# Designing an antibody against an OmpA-like domain

Target sequence: MRVPFEPNQSALPTASTAGLDALIARLRKDDSLRVQLLAYADGDEDNANKARRLSLSRALAVRAYLIDKQIQSTRMDVRALGNRTKESPKDRVDVVLVSR

Starting antibody variable domains: VH: QVQLVQSGSEVKKPGASVKVSCKASGYAFSEFGMSWVRQAPGQGLEWMGWISPLIRETKYGNNLQGRVTVTTDTSTATAYMEVRSLTSDDTAVYYCARDADEYSLDNIAVWGQGTLVTVSS VL: DVVMTQSPLSLPVTLGQPASISCRSSQSLLDSDGDTFLNWFQQRPGQSPRRLIYKASNRASGVPDRFSGSGSGTTFTLKISRVEAEDVGIYYCMQYYDSPVTFGQGTKVEIK

Folding the sequences together gives this model.
């Protein structure tokens, strides 16, 4: 699923919590599943490091929500990818379930 | 309490390699980035590189390209830095230095005690 | 690379007197959130560096209140309101706005 963020913001949008709760329910049912948090932020080449810092903050906001819902941090992979995306919206975290 | 304890001093010949260890304690090792910084005798600080277990990335300084490798072993909470093809210009104290928090990239906050590496023939 | 330039490089001071160290960056270190990506470190003789100031103006934990940092953008100042004997050492500014991380040349503070 995709969690969109407002430009220059890292606060977890409340509109995404229903989708995250459904994903959390799947993680609870199947302990062989892991989750990848692929975070992005809009920016040009001159702002690549700023985009990476913002994307990390977004990934950690989603991670904090999952930890608060008692998903173990050892089941999560975090990637702060900054502006390295061609897909829209550029300000997002992709939350991807993967098998071990 | 956060501690970074580095391996002991080393004497190497030109052309050899050195691998310095940095044992971390007092925090969740895999959640923080770690820089390596060196200081030649009587000189300033030079950032060598950085590794984050959290986001699985490394970065290196421009002046040491190809000769420096940084790694971690999460099971032992230990960071490593290796310099290959040593010359006398690599004689320095080598420091590991942890980021301030998990939200920081390259935000050096806590330093190890340093490891003197002497390269002489 | 972002170039960090400190002045002075050598600063003899009298005990009990103020000291001021300047640092200038070749580009702005201020982001859109108002954070400034500059830290100050102290290295006492024979010791590893320790962080004094983070984000240009915030004192790190355990740092005496005689130390203060100021500035934004490209010009920064570290002040010691009343120099004590234990303040002898080399002081470095560091930017972490852009990769690679770069340091100033260092300012050696010594007692006259």
């Amino acid at each position: 699923m995709r969690v969109p963020f407002e430009p220059n913001q890292s606060a977890l949008p409340t509109a995404s919590t229903a989708g995250l709760d459904a994903l959390i329910a799947r993680l609870r049912k199947d302990d062989s599943l892991r989750v990848q948090l692929l975070a992005y932020a809009d920016g040009d080449e001159d702002n690549a490091n700023k985009a990476r810092r913002l994307s990390l903050s977004r990934a950690l906001a989603v991670r904090a929500y999952l930890i608060d819902k008692q998903i173990q941090s050892t089941r999560m992979d975090v990637r702060a990818l900054g502006n390295r995306t061609k897909e829209s919206p550029k300000d997002r975290v992709d939350v991807v379930l993967v098998s071990r | 309490q956060v501690q970074l304890v580095q391996s002991g001093s080393e004497v190497k010949k030109p052309g050899a390699s050195v691998k310095v260890s940095c044992k971390a304690s007092g925090y969740a090792f895999s959640e923080f980035g770690m820089s390596w910084v060196r200081q030649a005798p009587g000189q300033g600080l030079e950032w060598m590189g950085w590794i984050s277990p959290l986001i699985r990335e490394t970065k290196y300084g421009n002046n040491l390209q190809g000769r420096v490798t940084v790694t971690t072993d999460t099971s032992t909470a230990t960071a490593y830095m290796e310099v290959r093809s040593l010359t006398s210009d690599d004689t320095a104290v080598y420091y590991c230095a942890r980021d301030a928090d998990e939200y920081s990239l390259d935000n050096i906050a806590v330093w190890g005690q340093g490891t003197l590496v002497t390269v002489s023939s | 690379d972002v170039v960090m330039t400190q002045s002075p490089l050598s600063l003899p001071v009298t005990l009990g007197q103020p000291a001021s160290i300047s640092c200038r960056s070749s580009q702005s270190l201020l982001d859109s959130d108002g954070d400034t990506f500059l830290n100050w470190f102290q290295q006492r003789p024979g010791q590893s560096p320790r962080r004094l100031i983070y984000k240009a103006s915030n004192r790190a934990s355990g740092v005496p209140d005689r130390f203060s940092g100021s500035g934004s953008g490209t010009t920064f100042t570290l002040k010691i309101s009343r120099v004590e004997a234990e303040d002898v050492g080399i002081y470095y500014c560091m930017q972490y706005y852009d990769s690679p991380v770069t340091f100033g040349q260092g300012t050696k503070v010594e007692i006259k």

The target is an OmpA-like domain-containing protein from Rhodospirillales. The site combines a helical surface (Asn49, Lys50, Arg52, Arg53, Leu56, Leu60, Arg63), strand residues (Arg34 and Asp77 through Ala80) and Asn47 in a loop. It is rich in positive charge, with a few nonpolar side chains.

All structures and outcomes here come from computed models of the complex, not from measurements. Numbering runs sequentially along each chain, without a standard antibody scheme. Each mutant is compared with the parent sequence, meaning the best design so far.

## Mutant 1

What happens on changing heavy-chain glutamate 31 to glutamine, arginine 56 to serine and leucine 105 to tyrosine?

The mutant ranks far worse and yields no reliable model of the complex. In the parent sequence, heavy-chain Glu31 and Arg56 form salt bridges with target Arg63 and Asp77, while heavy-chain Leu105 rests against target Arg52, Arg53 and Leu56. Neutral replacements cannot make those bridges and tyrosine may crowd the helix, but these effects cannot be separated.

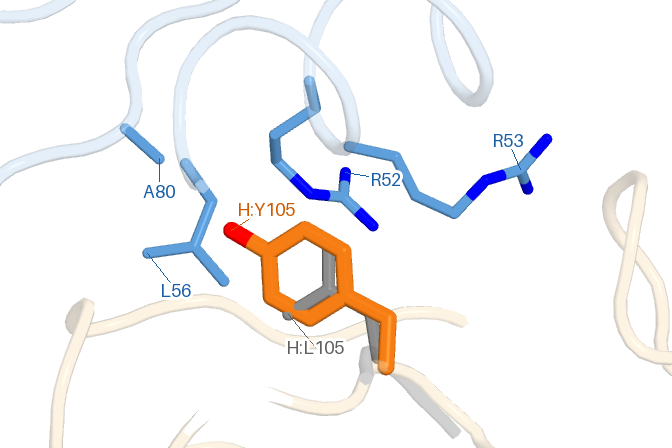
Heavy-chain leucine 105 to tyrosine near target Arg52, Arg53, Leu56 and Ala80, with the old side chain gray, the new one orange and target residues blue. Here and below, any dashes link polar atoms that lie close in one sampled model; some don't hold up in repeat predictions, and the text doesn't count them.

## Mutant 2

How does heavy-chain glutamate 102 to isoleucine fare?

It ranks better and becomes the parent sequence. Both side chains, in the third heavy-chain binding loop, lie against target Leu60. Isoleucine probably suits this greasy neighbor because it avoids partly burying a charge.

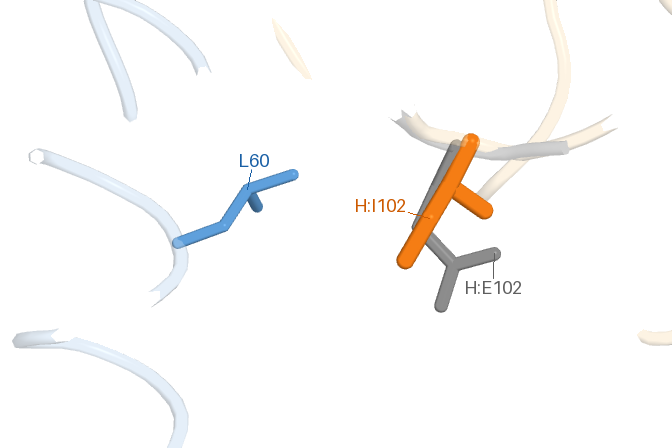
Heavy-chain glutamate 102 to isoleucine beside target Leu60.

## Mutant 3

What follows from heavy-chain leucine 54 to phenylalanine and tyrosine 103 to leucine, plus light-chain phenylalanine 37 to tyrosine?

The trio ranks worse and is dropped. Heavy-chain Phe54 presses on target Leu60 and Val78, which leucine only grazed. Heavy-chain position 103 still meets target Leu60, and light-chain position 37 still meets target Arg53.

New polar contacts form with target Asn49, Arg79 and Arg84, but heavy-chain Ile55 leaves target Val78 and light-chain Tyr97 loses a backbone hydrogen bond to target Asn49. Added contacts need not mean a better overall fit.

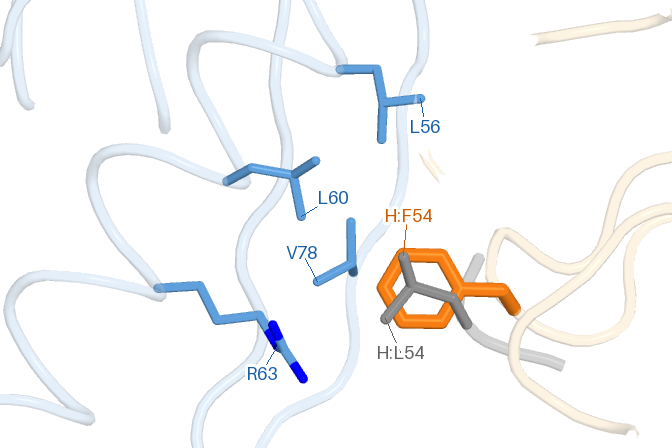
Heavy-chain leucine 54 to phenylalanine among target Leu56, Leu60, Arg63 and Val78.

## Mutant 4

What does light-chain phenylalanine 37 to tyrosine do alone?

The ranking is essentially unchanged, so the parent sequence stays. Either ring lies against target Arg53, and the hydroxyl apparently adds little. Mutant 3's decline therefore probably involves its heavy-chain mutations.

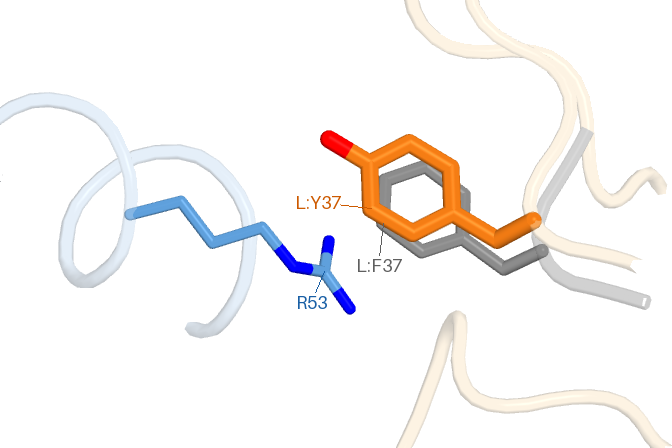
Light-chain phenylalanine 37 to tyrosine beside target Arg53.

## Mutant 5

How about heavy-chain isoleucine 55 to tryptophan, with light-chain serine 32 to glutamine and tyrosine 97 to asparagine?

This combination ranks far worse, and its placement on the target is uncertain. In the parent sequence, heavy-chain Ile55 sits on target Val78, light-chain Ser32 hydrogen-bonds to target Lys50, and light-chain Tyr97 makes backbone hydrogen bonds with target Asn49 and Arg53. Tryptophan may be too bulky beside the strand, though either light-chain mutation could also be responsible.

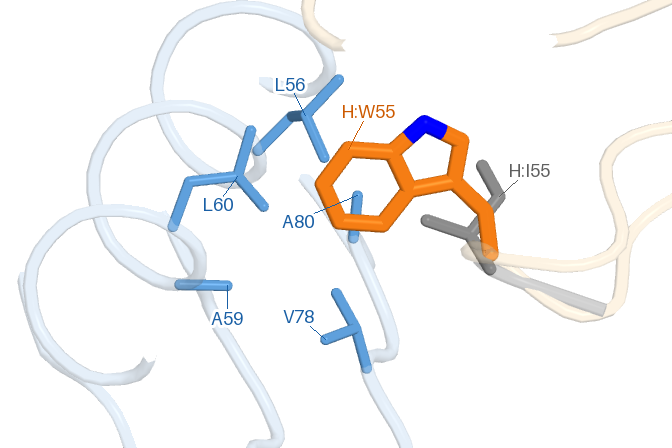
Heavy-chain isoleucine 55 to tryptophan, overlaid on the parent sequence's pose, near target Leu56, Ala59, Leu60, Val78 and Ala80.

## Mutant 6

What comes of heavy-chain threonine 58 to isoleucine and light-chain alanine 60 to aspartate?

The mutant ranks about level and is not kept. Both positions lie in binding loops, but neither touches the target consistently before or after mutation, which probably explains the tie.

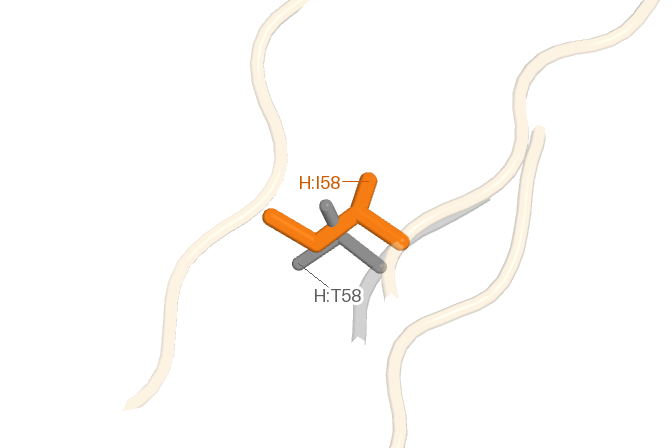
Heavy-chain threonine 58 to isoleucine, with no target residue close enough to draw.

## Mutant 7

Where do heavy-chain leucine 105 to phenylalanine and aspartate 106 to glutamate, plus light-chain aspartate 98 to asparagine, leave the design?

It ranks better, and all three mutations enter the parent sequence. Heavy-chain Phe105 covers target Arg52, Arg53 and Leu56, whereas leucine in the preceding model met only Arg52 and Leu56. Heavy-chain Glu106 just reaches target Arg52, where the shorter aspartate had no steady contact, suggesting useful charge attraction.

Light-chain Asn98 preserves the hydrogen bond to target Asn49, and heavy-chain Ile55 gains a backbone hydrogen bond to target Arg79. No single mutation can take the credit.

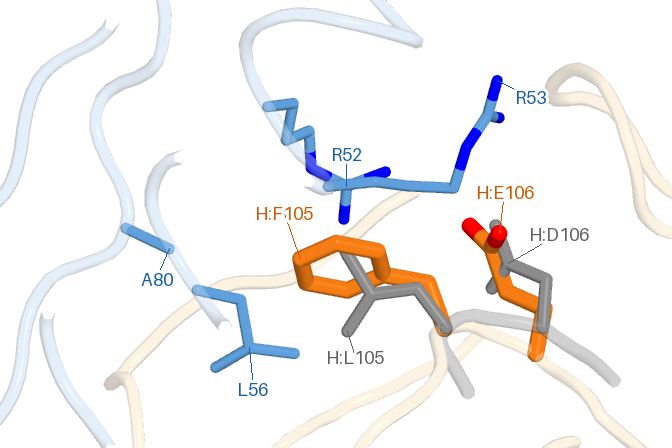
Heavy-chain leucine 105 to phenylalanine and aspartate 106 to glutamate near target Arg52, Arg53, Leu56 and Ala80.

## Mutant 8

What is the effect of heavy-chain leucine 54 to glycine and isoleucine 102 to phenylalanine?

The pair ranks far worse. Heavy-chain Leu54 brushed target Leu60, Arg63 and Val78, while glycine brushes only Val78. Heavy-chain Phe102 loses isoleucine's hold on target Leu60. Although heavy-chain Tyr103 picks up target Leu56, uncovering Leu60 from two sides plausibly costs more.

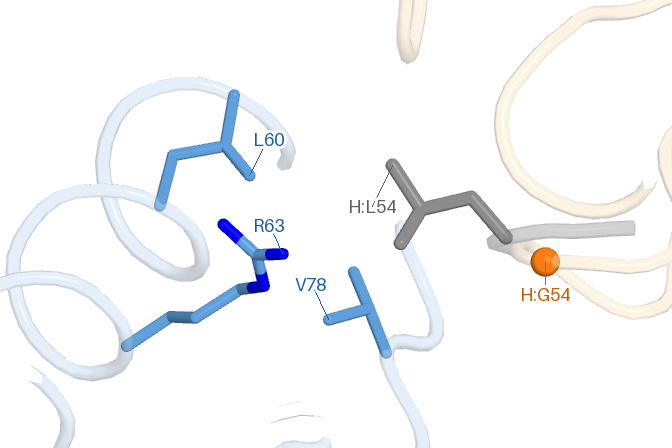
Heavy-chain leucine 54 to glycine near target Leu60, Arg63 and Val78.

## Mutant 9

How does light-chain serine 32 to glycine compare?

It ranks worse. Both residues only skim target Lys50 here, so the contacts do not explain the decline. Glycine may loosen the loop, and it lacks the hydroxyl available for hydrogen bonding.

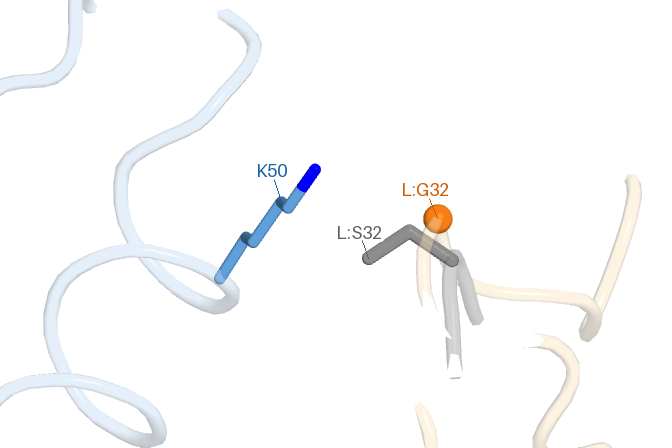
Light-chain serine 32 to glycine beside target Lys50.

## Mutant 10

What about light-chain phenylalanine 37 to methionine?

The mutant ranks worse, although methionine still lies against target Arg53. Since tyrosine was tolerated, the likely preference is for an aromatic ring, whose flat face suits arginine's flat, charged end.

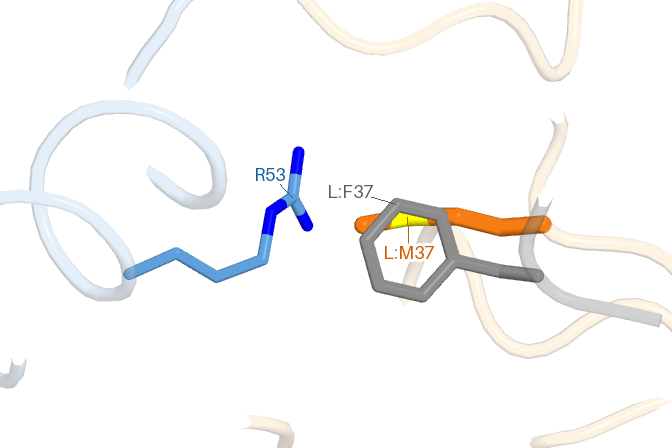
Light-chain phenylalanine 37 to methionine beside target Arg53.

## Mutant 11

What results from heavy-chain serine 104 to tryptophan, phenylalanine 105 to leucine and glutamate 106 to asparagine?

Together they rank far worse, leaving no trustworthy bound arrangement. In the parent sequence, heavy-chain Ser104 grazes target Leu56, and its neighbors Phe105 and Glu106 both meet target Arg52. Tryptophan may not fit, and asparagine removes a complementary charge. Leucine is a less likely culprit, having occupied position 105 in earlier parent sequences.

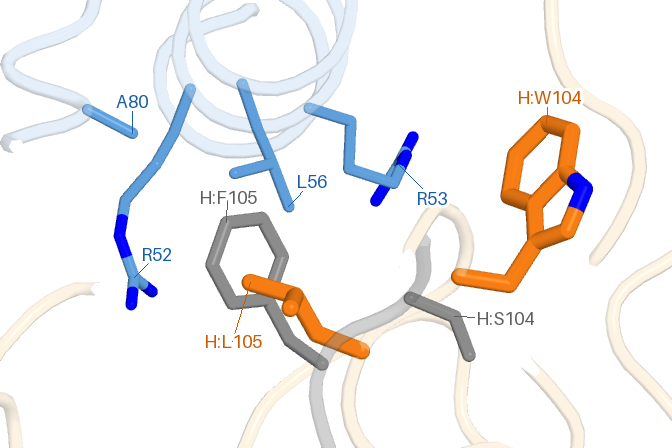
Heavy-chain phenylalanine 105 to leucine and serine 104 to tryptophan near target Arg52, Arg53, Leu56 and Ala80.

## Mutant 12

How do heavy-chain isoleucine 102 to leucine and serine 104 to alanine fare?

These conservative mutations rank far worse. Heavy-chain Leu102 only brushes target Leu56 and Leu60, where isoleucine sat firmly on Leu60, and Ala104 loses serine's faint contact with target Leu56. Heavy-chain Ile55 also loses target Val78 and Arg79. Loop shape may matter as much as greasiness, though neither mutation is tested alone.

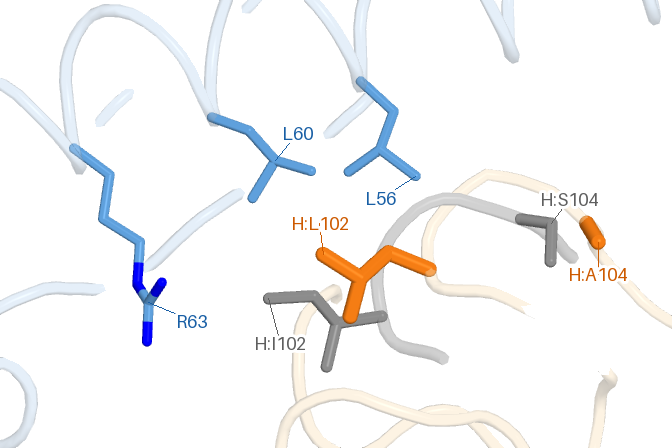
Heavy-chain isoleucine 102 to leucine and serine 104 to alanine near target Leu56, Leu60 and Arg63.

## Mutant 13

What happens with heavy-chain arginine 56 to lysine, serine 104 to threonine and phenylalanine 105 to isoleucine?

The design ranks far worse and cannot be placed with confidence. Heavy-chain Arg56 paired with target Asp77, despite the like charge of target Arg34 nearby. Lysine keeps the charge but may miss that geometry. Threonine and isoleucine both branch near the backbone and could distort the loop facing target Leu56. The cause remains unresolved.

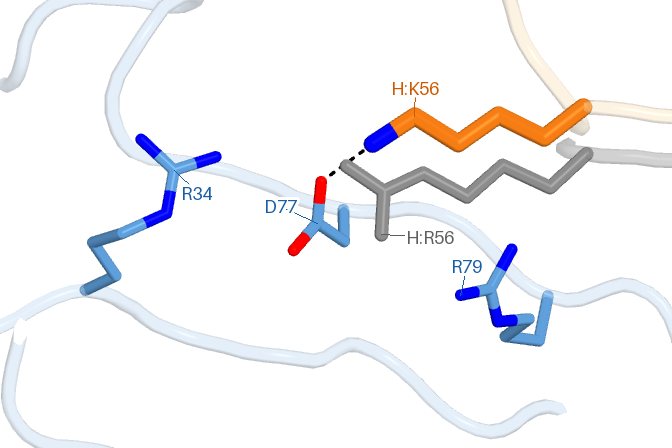
Heavy-chain arginine 56 to lysine near target Arg34, Asp77 and Arg79.

## Mutant 14

What follows from heavy-chain glutamate 31 to serine and glutamate 106 to glutamine?

This mutant ranks far worse, with no dependable model of the complex. Heavy-chain Glu31 formed a salt bridge with target Arg63, and heavy-chain Glu106 lightly touched target Arg52. Neutralizing both probably sacrifices attraction to this positive surface, though their separate contributions are unknown.

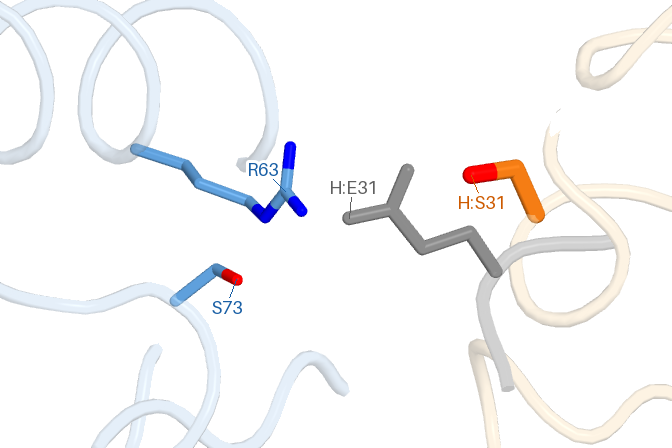
Heavy-chain glutamate 31 to serine near target Arg63 and Ser73.

## Mutant 15

How does heavy-chain phenylalanine 105 to leucine perform with light-chain serine 99 to threonine?

The pair ranks better and is carried forward. Heavy-chain Leu105 covers target Arg52, Arg53 and Leu56 as phenylalanine did, so a ring appears unnecessary there. Light-chain Thr99 keeps serine's slight contact with target Asn49 and also brushes target Arg52, while heavy-chain Ile55 loses its backbone hydrogen bond to target Arg79. These small shifts do not clearly explain the gain.

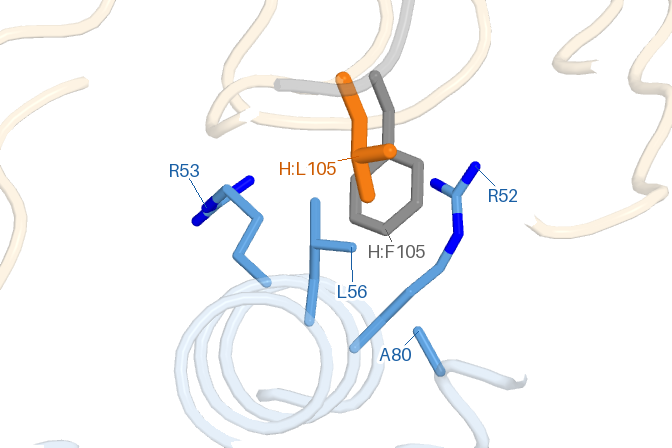
Heavy-chain phenylalanine 105 to leucine near target Arg52, Arg53, Leu56 and Ala80.

## What this target wants

Mutant 15 is the best overall: VH: QVQLVQSGSEVKKPGASVKVSCKASGYAFSEFGMSWVRQAPGQGLEWMGWISPLIRETKYGNNLQGRVTVTTDTSTATAYMEVRSLTSDDTAVYYCARDADIYSLENIAVWGQGTLVTVSS VL: DVVMTQSPLSLPVTLGQPASISCRSSQSLLDSDGDTFLNWFQQRPGQSPRRLIYKASNRASGVPDRFSGSGSGTTFTLKISRVEAEDVGIYYCMQYYNTPVTFGQGTKVEIK

It ranks far better than the starting design, with a confidently predicted interface. It retains heavy-chain glutamate 102 to isoleucine and aspartate 106 to glutamate, plus light-chain aspartate 98 to asparagine and serine 99 to threonine.

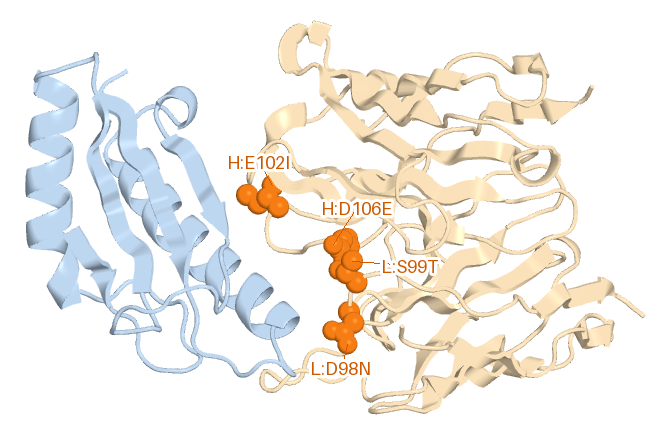
The final complex, with the target pale blue, the antibody pale orange and side chains that differ from the start as orange spheres.

The predictions favor complementary charges around a nonpolar patch. In the final model, heavy-chain Glu31 pairs with target Arg63, heavy-chain Glu57 and Glu106 with target Arg52, and heavy-chain Arg56 with target Asp77.

Nonpolar packing comes from heavy-chain Ile55 on target Val78 and Ala80, heavy-chain Tyr103 on target Leu60, and heavy-chain Leu105 on target Arg52, Arg53 and Leu56. Isoleucine is favored over glutamate at heavy-chain 102, although it is not among the final model's main contacts.

On the light chain, the predictions favor an aromatic ring at position 37 against target Arg53 and serine at position 32 beside target Lys50, with Tyr97 supplying backbone hydrogen bonds to target Asn49 and Arg53.

They disfavor glycine at light-chain 32 and methionine at light-chain 37. On evidence from combined mutations only, they also argue against neutralizing the salt bridges, adding tryptophan at heavy-chain 55, or replacing heavy-chain Leu54, Ile102 or Ser104.